# Tuning a minibinder against a DUF2007 domain-containing protein

The target, a DUF2007 domain-containing protein from Candidatus Schekmanbacteria: MDKEELWHEVFSTTDESEALVLKGLLESEGIRCQILSHKVPQLPVNINGLGLIKLEVLKDDVEKALDILSSKINQE

The starting minibinder, 92 residues long: MNKKKEKKIIKNLFLWVFYIQKKIEKGESPSRGIRLFLIYVKRVKKRHPKLGLIKKVFKLVLKLKKLAKKKNSYKDILKVLKEIFKYLEENQ

Predicted complex (target, then binder):
């Protein structure tokens, strides 16, 4: 089933700090953004080598989000 | 602007400093991170002009952008990042 309101991945990283700053950036531009992490439950270990962290936005925001994340900044 | 939103912005500013510092420590270029940090700060400055700390943070991030264009600037970039960090600590 294909719904227009489903979350679409626009970025992925193993670096939590990168995911957090980019989420904040997209939100500052008015884009709803969520982080999806593939944590392995009940493992007593650091997840840095085990999980890919995904940044997702709604379908209508995908193009704008990709433009921002690619750093295509228009200086005016 | 309420205290909750101000705290979130300050937290995000700390996260940007940490993120760019990590790029340099990994031997990666900080240039993209600095450009994105500037976009964030410009947006915060526009939407929250009464946030007292944002004017100086903006000036310091502009300095980061200028430094990022120079060869062998990583040491100077780290100095400015430390200055931003200290300023944020003093104003939270």
């Amino acid at each position: 089933m294909d719904k227009e309101e489903l979350w679409h991945e626009v970025f992925s990283t193993t670096d939590e700090s990168e995911a957090l700053v980019l989420k904040g950036l997209l939100e500052s531009e008015g884009i709803r953004c969520q982080i999806l992490s593939h944590k392995v439950p009940q493992l007593p270990v650091n997840i840095n080598g085990l999980g890919l962290i995904k940044l997702e936005v709604l379908k209508d925001d995908v193009e704008k989000a990709l433009d921002i994340l690619s750093s295509k900044i228009n200086q005016e | 602007m309420n205290k909750k939103k101000e705290k979130k912005i300050i937290k995000n500013l700390f996260l940007w400093v940490f993120y760019i510092q990590k790029k340099i420590e990994k031997g990666e270029s900080p240039s993209r991170g600095i450009r994105l940090f500037l976009i964030y700060v410009k947006r915060v400055k526009k939407r929250h002009p009464k946030l007292g700390l944002i004017k100086k943070v903006f000036k310091l991030v502009l300095k980061l952008k200028k430094l990022a264009k120079k060869k062998n600037s990583y040491k100077d970039i780290l100095k400015v990042l430390k200055e931003i960090f200290k300023y944020l600590e003093e104003n939270q």

The site centers on a target helix whose hydrophobic L20, V21 and L25 lie between acidic groups: D15 and E18 at one end, E27 and E29 at the other. On binder helix 1, L15, W16 and Y19 cover the hydrophobic stretch, while K8, K22 and K26 form salt bridges. On binder helix 2, L36, I39 and Y40 surround target L25, and R32 and R43 hydrogen bond to the target backbone.

Nothing here is measured: the structures are predictions, and each outcome is computed from their interfaces. Each round mutates the parent sequence, meaning the best design so far.

## Round 1: R to A at position 32, L to Y at 36, Y to W at 40, R to K at 47

Predicted affinity is far lower, and no reliable binding pose emerges. Binder L36 and Y40 both pack against target L25 in the parent, so enlarging them together may crowd it. Alanine also cannot make R32's hydrogen bond to the backbone of target L69.

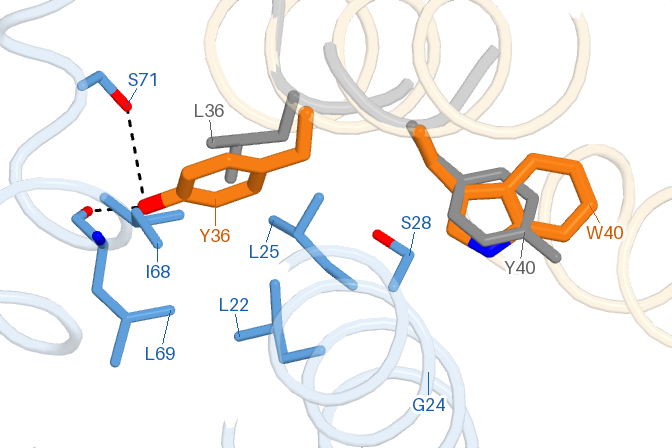
Positions 36 (L to Y) and 40 (Y to W) near target G24, L25 and S28, with old side chains gray, new ones orange and target residues blue. In every panel, a dashed line is a polar contact in that particular model; the text goes by what most predictions agree on, which may be fewer bonds.

## Round 2: K to N at position 8, Y to H at 19, K to N at 22

The variant performs about like the parent in silico and is not kept. Salt bridges to target E27 and D15 disappear, but binder H19 still packs against E18 and V21, and hydrogen bonds to S17 instead of E18. The two lysines look dispensable in this combination.

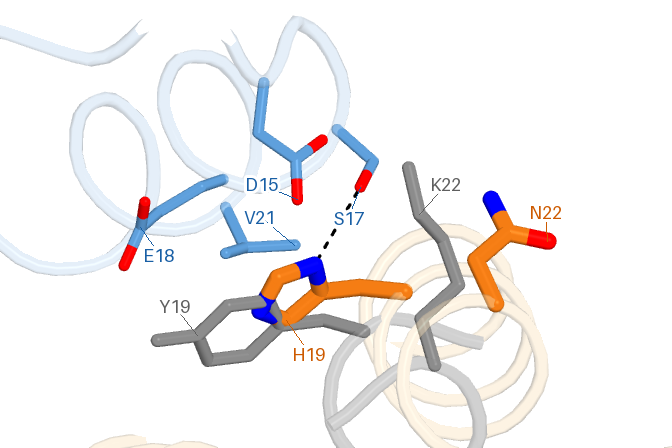
Positions 19 (Y to H) and 22 (K to N) beside target D15, S17, E18 and V21.

## Round 3: N to S at position 2, I to H at 39, R to T at 43

This set outperforms the start in silico and becomes the parent sequence. Binder H39 keeps isoleucine's contact with target L25, reaches I68 and I73, and hydrogen bonds to E29. Binder T43 also bonds to E29, replacing arginine's bond to the S28 backbone, while S2 makes no lasting contact. Giving the acidic E29 polar partners plausibly helps, though no mutation is tested alone.

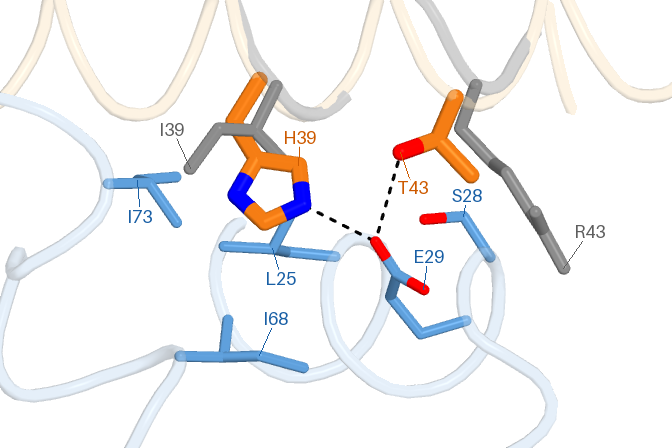
Positions 39 (I to H) and 43 (R to T) with target L25, S28, E29, I68 and I73.

## Round 4: W to N at position 16, H to S at 39, R to K at 47, K to I at 55

Predicted affinity is essentially unchanged, so the parent stays. Binder S39 trades histidine's contacts for target K72, and K47 lacks arginine's salt bridge to E29. The small N16 still touches target V21, and binder L36 shifts from L25 onto V21 and L22, which may offset the losses.

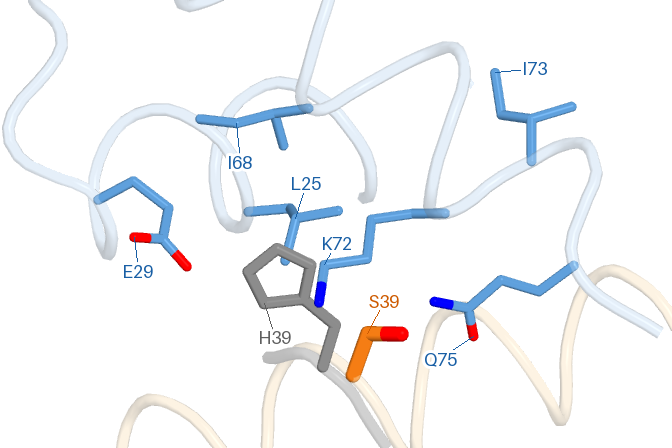
H to S at position 39 among target L25, E29, K72 and I73.

## Round 5: Y to F at position 19, L to K at 36, H to V at 39

The design underperforms heavily in silico and cannot be placed with confidence. Lysine brings a charge to where leucine covers target L25, a likely penalty. Phenylalanine and valine also lack the groups that hydrogen bond to target E18 and E29.

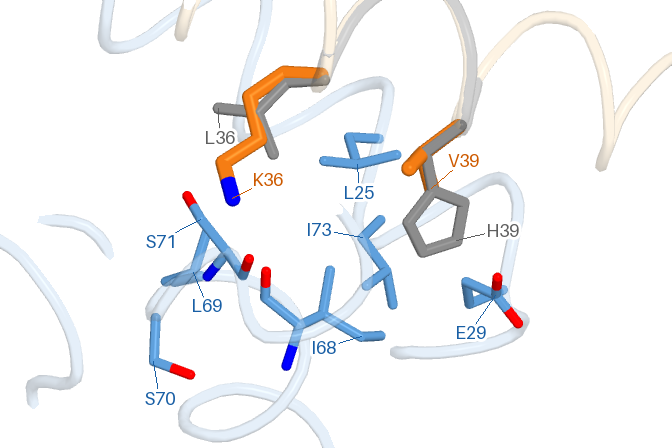
Positions 39 (H to V) and 36 (L to K) with target L25, E29 and I73.

## Round 6: L to Y at position 15, L to M at 36, H to M at 39

Predicted affinity drops sharply. Without a trustworthy pose, the cause is uncertain. Binder M39 cannot replace histidine's hydrogen bond to target E29, and the parent's leucines may fit target L20 and L25 better than their replacements do.

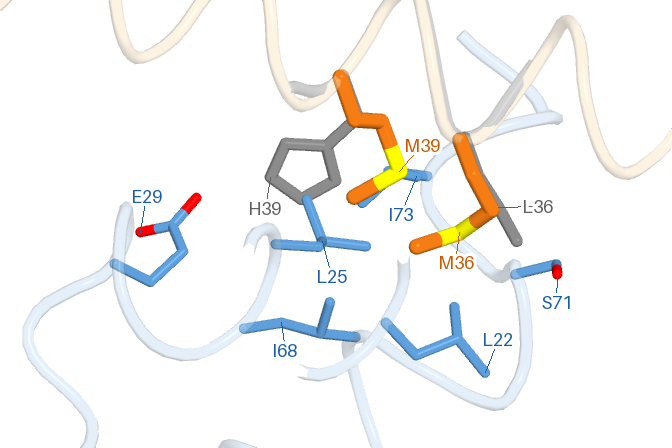
Positions 39 (H to M) and 36 (L to M) near target L22, L25 and E29.

## Round 7: K to H at position 8, L to K at 15, R to Y at 35

The computed result is roughly a tie, and the parent is retained. Binder Y35 gains packing against target I73, while K15 only grazes L20 and V21, and H8 loses a marginal contact with E27. These small changes may cancel.

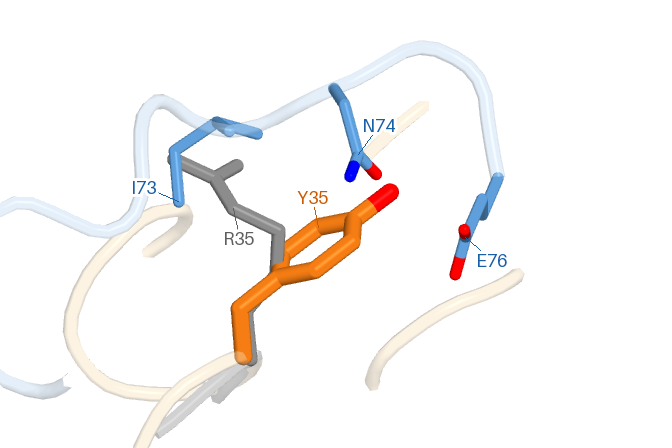
R to Y at position 35 beside target I73, N74 and E76.

## Round 8: R to T at position 35, H to F at 39, Y to T at 40, K to Y at 65

This variant underperforms by a wide margin in silico. Binder F39 packs against target L25, I68 and K72 but offers E29 no hydrogen bond. Where Y40 lies across target G24, L25 and S28, threonine hardly reaches L25, and binder L36 loses that residue too. Uncovering this hydrophobic center is a likely cost.

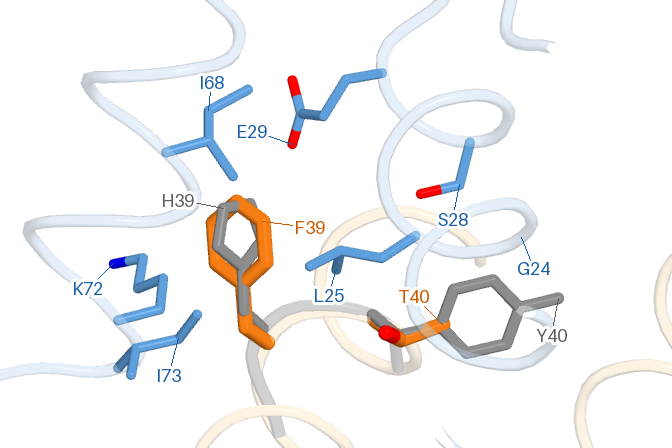
Positions 39 (H to F) and 40 (Y to T) with target G24, L25, S28 and E29.

## Round 9: Y to M at position 19, L to M at 36, H to S at 39, R to K at 47

Predicted affinity is much lower, with no dependable pose. S39 and K47 are tolerated in round 4, so suspicion falls on the methionines. One removes the ring covering target S17, E18 and V21, and the other replaces the branched leucine against L25.

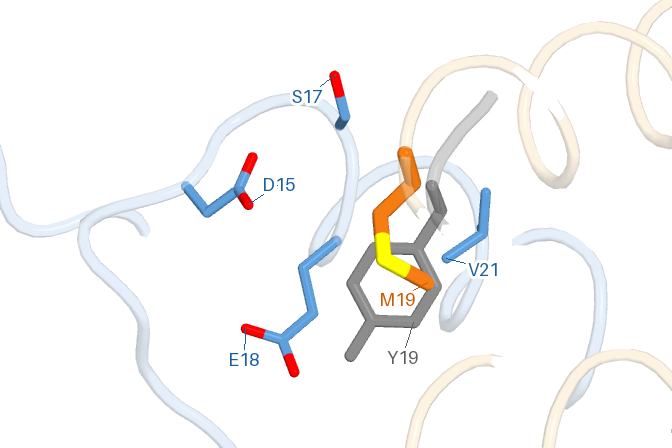
Y to M at position 19 near target S17, E18 and V21.

## Round 10: R to S at position 35, Y to V at 40, R to N at 47

In silico, this falls far below the parent and yields no convincing complex. All three side chains shrink. Valine probably cannot span target G24 to S28 as tyrosine does, and neutral asparagine cannot form a salt bridge with E29.

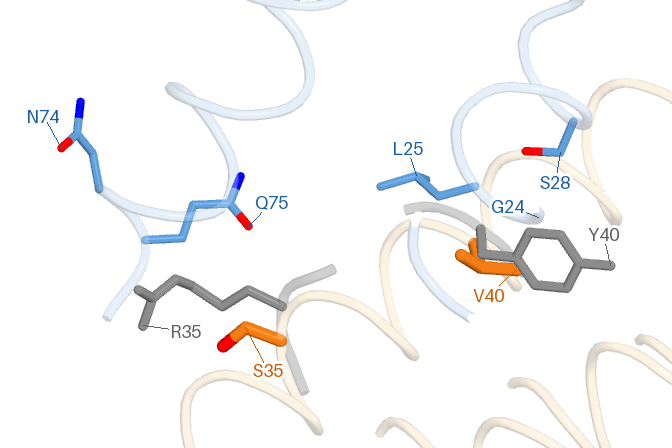
Positions 40 (Y to V) and 35 (R to S) with target G24, L25, S28 and N74.

## Round 11: N to H at position 12, R to G at 35, R to H at 47

Predicted affinity is lower. Binder H12 gains packing against target G24, but H47 merely brushes S28, losing both the backbone hydrogen bond there and the E29 salt bridge. Glycine may also destabilize binder helix 2.

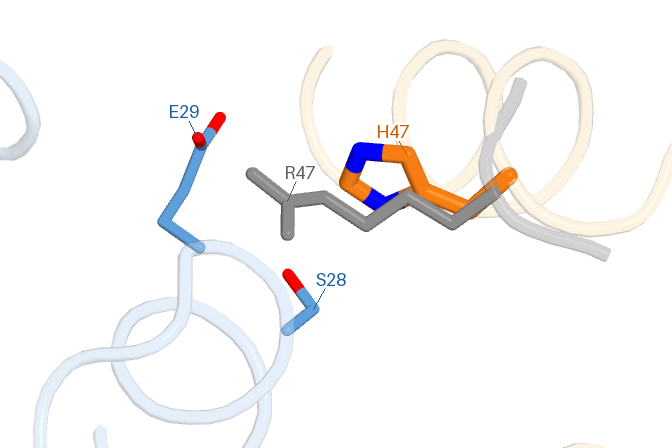
R to H at position 47 beside target S28 and E29.

## Round 12: H to Y at position 39, Y to L at 40, R to F at 47

The combination strongly underperforms in silico, and its placement is unresolved. It replaces two partners of target E29 with bulky, uncharged rings and removes the flat ring over G24. Both polar pairing and shape fit may suffer.

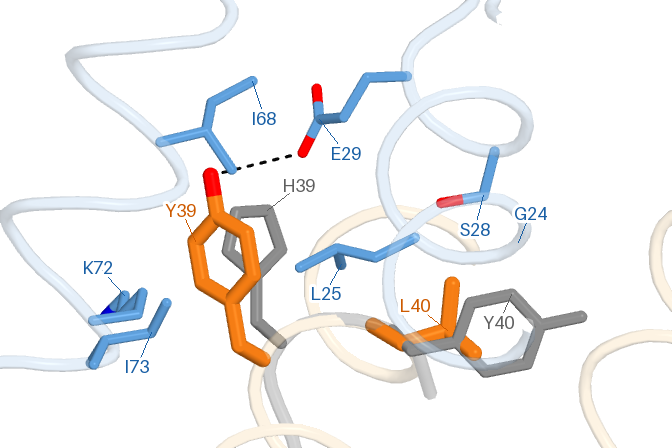
Positions 39 (H to Y) and 40 (Y to L) among target G24, L25, S28 and E29.

## Round 13: L to F at position 15, R to E at 35, L to R at 36, H to T at 39

Here predicted affinity is far lower, and no clear pose forms. As in round 5, position 36 brings a charge toward target L25. Binder E35 also adds negative charge against an acidic target, and T39 may be too short to reach E29.

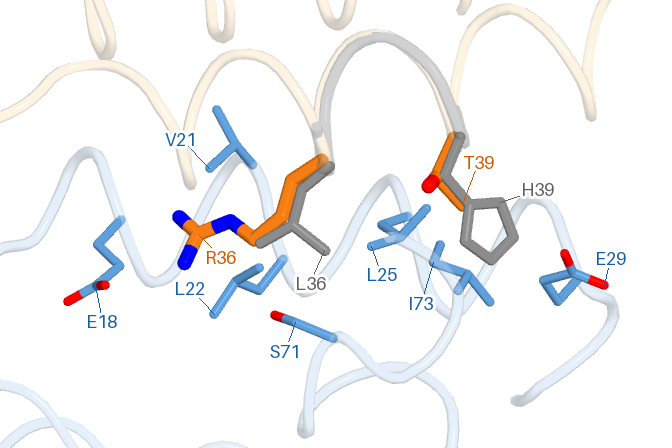
Positions 36 (L to R) and 39 (H to T) with target V21, L22, L25 and E29.

## Round 14: N to D at position 12, L to N at 15, R to K at 47

The variant outperforms the parent in silico, and all three mutations carry forward. Binder D12 still skims target G24, N15 still packs against L20, and K47 keeps the S28 backbone bond but loses the E29 salt bridge. Arginine's close approach to the positive target K64 disappears, and binder K8 now packs against E27, though H39 loses I68. These mixed changes do not clearly explain the gain.

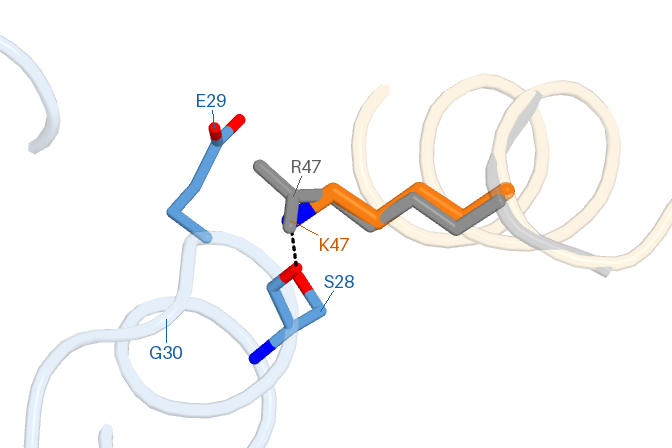
R to K at position 47 near target S28, E29 and G30.

## Round 15: W to N at position 16, H to R at 39, K to R at 42, K to M at 70

Predicted affinity is higher, making this the new parent sequence. Binder R39 lays its long chain against target L25 and I73 and forms a salt bridge with E29, a plausible match for a hydrophobic patch with an acidic rim. N16 keeps contact with target V21, and binder L36 gains V21 and L22, as in round 4, so removing tryptophan may allow closer packing. Binder R35 gains I73, K26 loses its D15 salt bridge, and neither R42 nor M70 holds a contact.

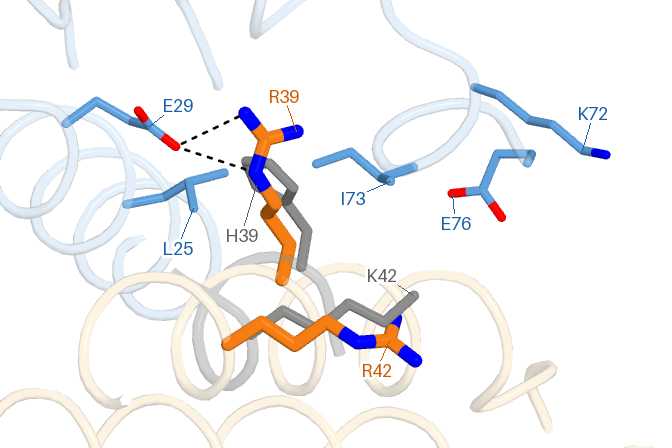
Positions 39 (H to R) and 42 (K to R) with target L25, E29, I73 and E76.

## Round 16: K to Q at position 8, Y to K at 19, Y to I at 40

This set underperforms severely in silico, leaving no reliable pose. It removes the salt bridge to target E27 and both tyrosine rings, which cover V21 and L25. Losing these broad packing surfaces is the likelier problem, since K8 is replaced without net cost in rounds 2 and 7.

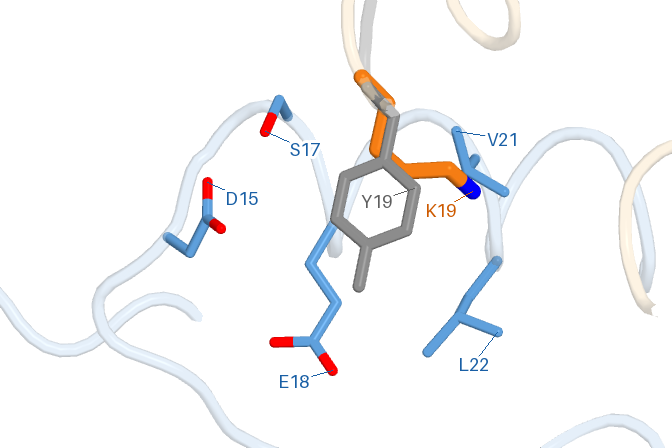
Y to K at position 19 with target S17, E18 and V21.

## Round 17: Y to F at position 19, K to R at 22, R to E at 39, Y to F at 40

Predicted affinity is lower, and the parent stands. Both phenylalanines preserve the tyrosines' packing, and binder R22 only grazes target D15 and S17. Binder E39 pairs with target K72 instead of E29 and loses I73. That charge reversal is the most visible suspect, although the missing hydroxyls could contribute.

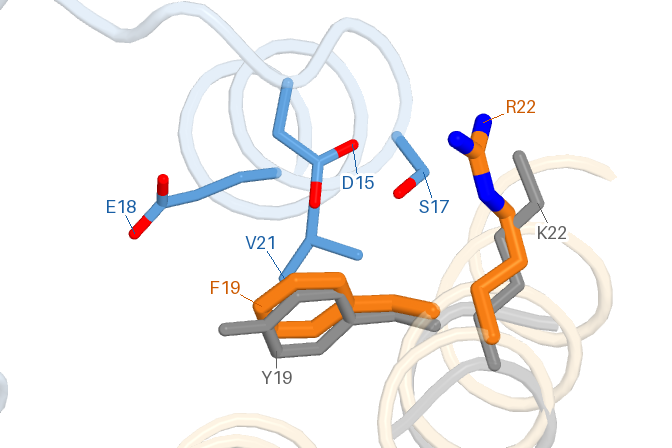
Positions 19 (Y to F) and 22 (K to R) beside target D15, S17, E18 and V21.

## The resulting design

The best design comes from round 15 and also carries the mutations of rounds 3 and 14. Its predicted affinity is far higher than the start's, and its interface is modelled with confidence.

Its sequence is: MSKKKEKKIIKDLFNNVFYIQKKIEKGESPSRGIRLFLRYVRTVKKKHPKLGLIKKVFKLVLKLKKLAKMKNSYKDILKVLKEIFKYLEENQ

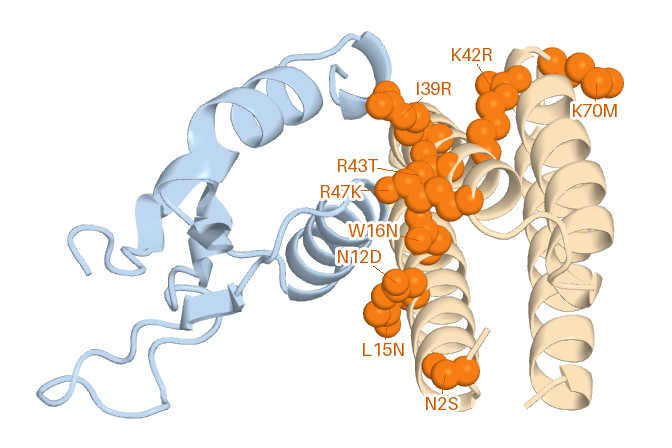
The final complex, with the target pale blue, the binder pale orange and side chains that differ from the start as orange spheres.

## What this target wants from a binder

The predictions favor a hydrophobic center built from binder Y19 over target S17, E18 and V21, L36 against V21, L22 and I73, and Y40 across G24, L25 and S28. Keep a ring at 19, where histidine is also tolerated. Every variant replacing L36 or Y40 underperforms, though always alongside other mutations.

Around that center, they favor polar partners for target S28 and E29: arginine at binder position 39, threonine at 43 and a long basic residue at 47. Binder K8 and R32 add salt bridges to target E27 and E18, and asparagine is enough at 15 and 16.

The changes they disfavor are charge or extra bulk at 36, nonaromatic residues at 19 or 40, loss of the basic side chain at 47, and probably an acid at 39.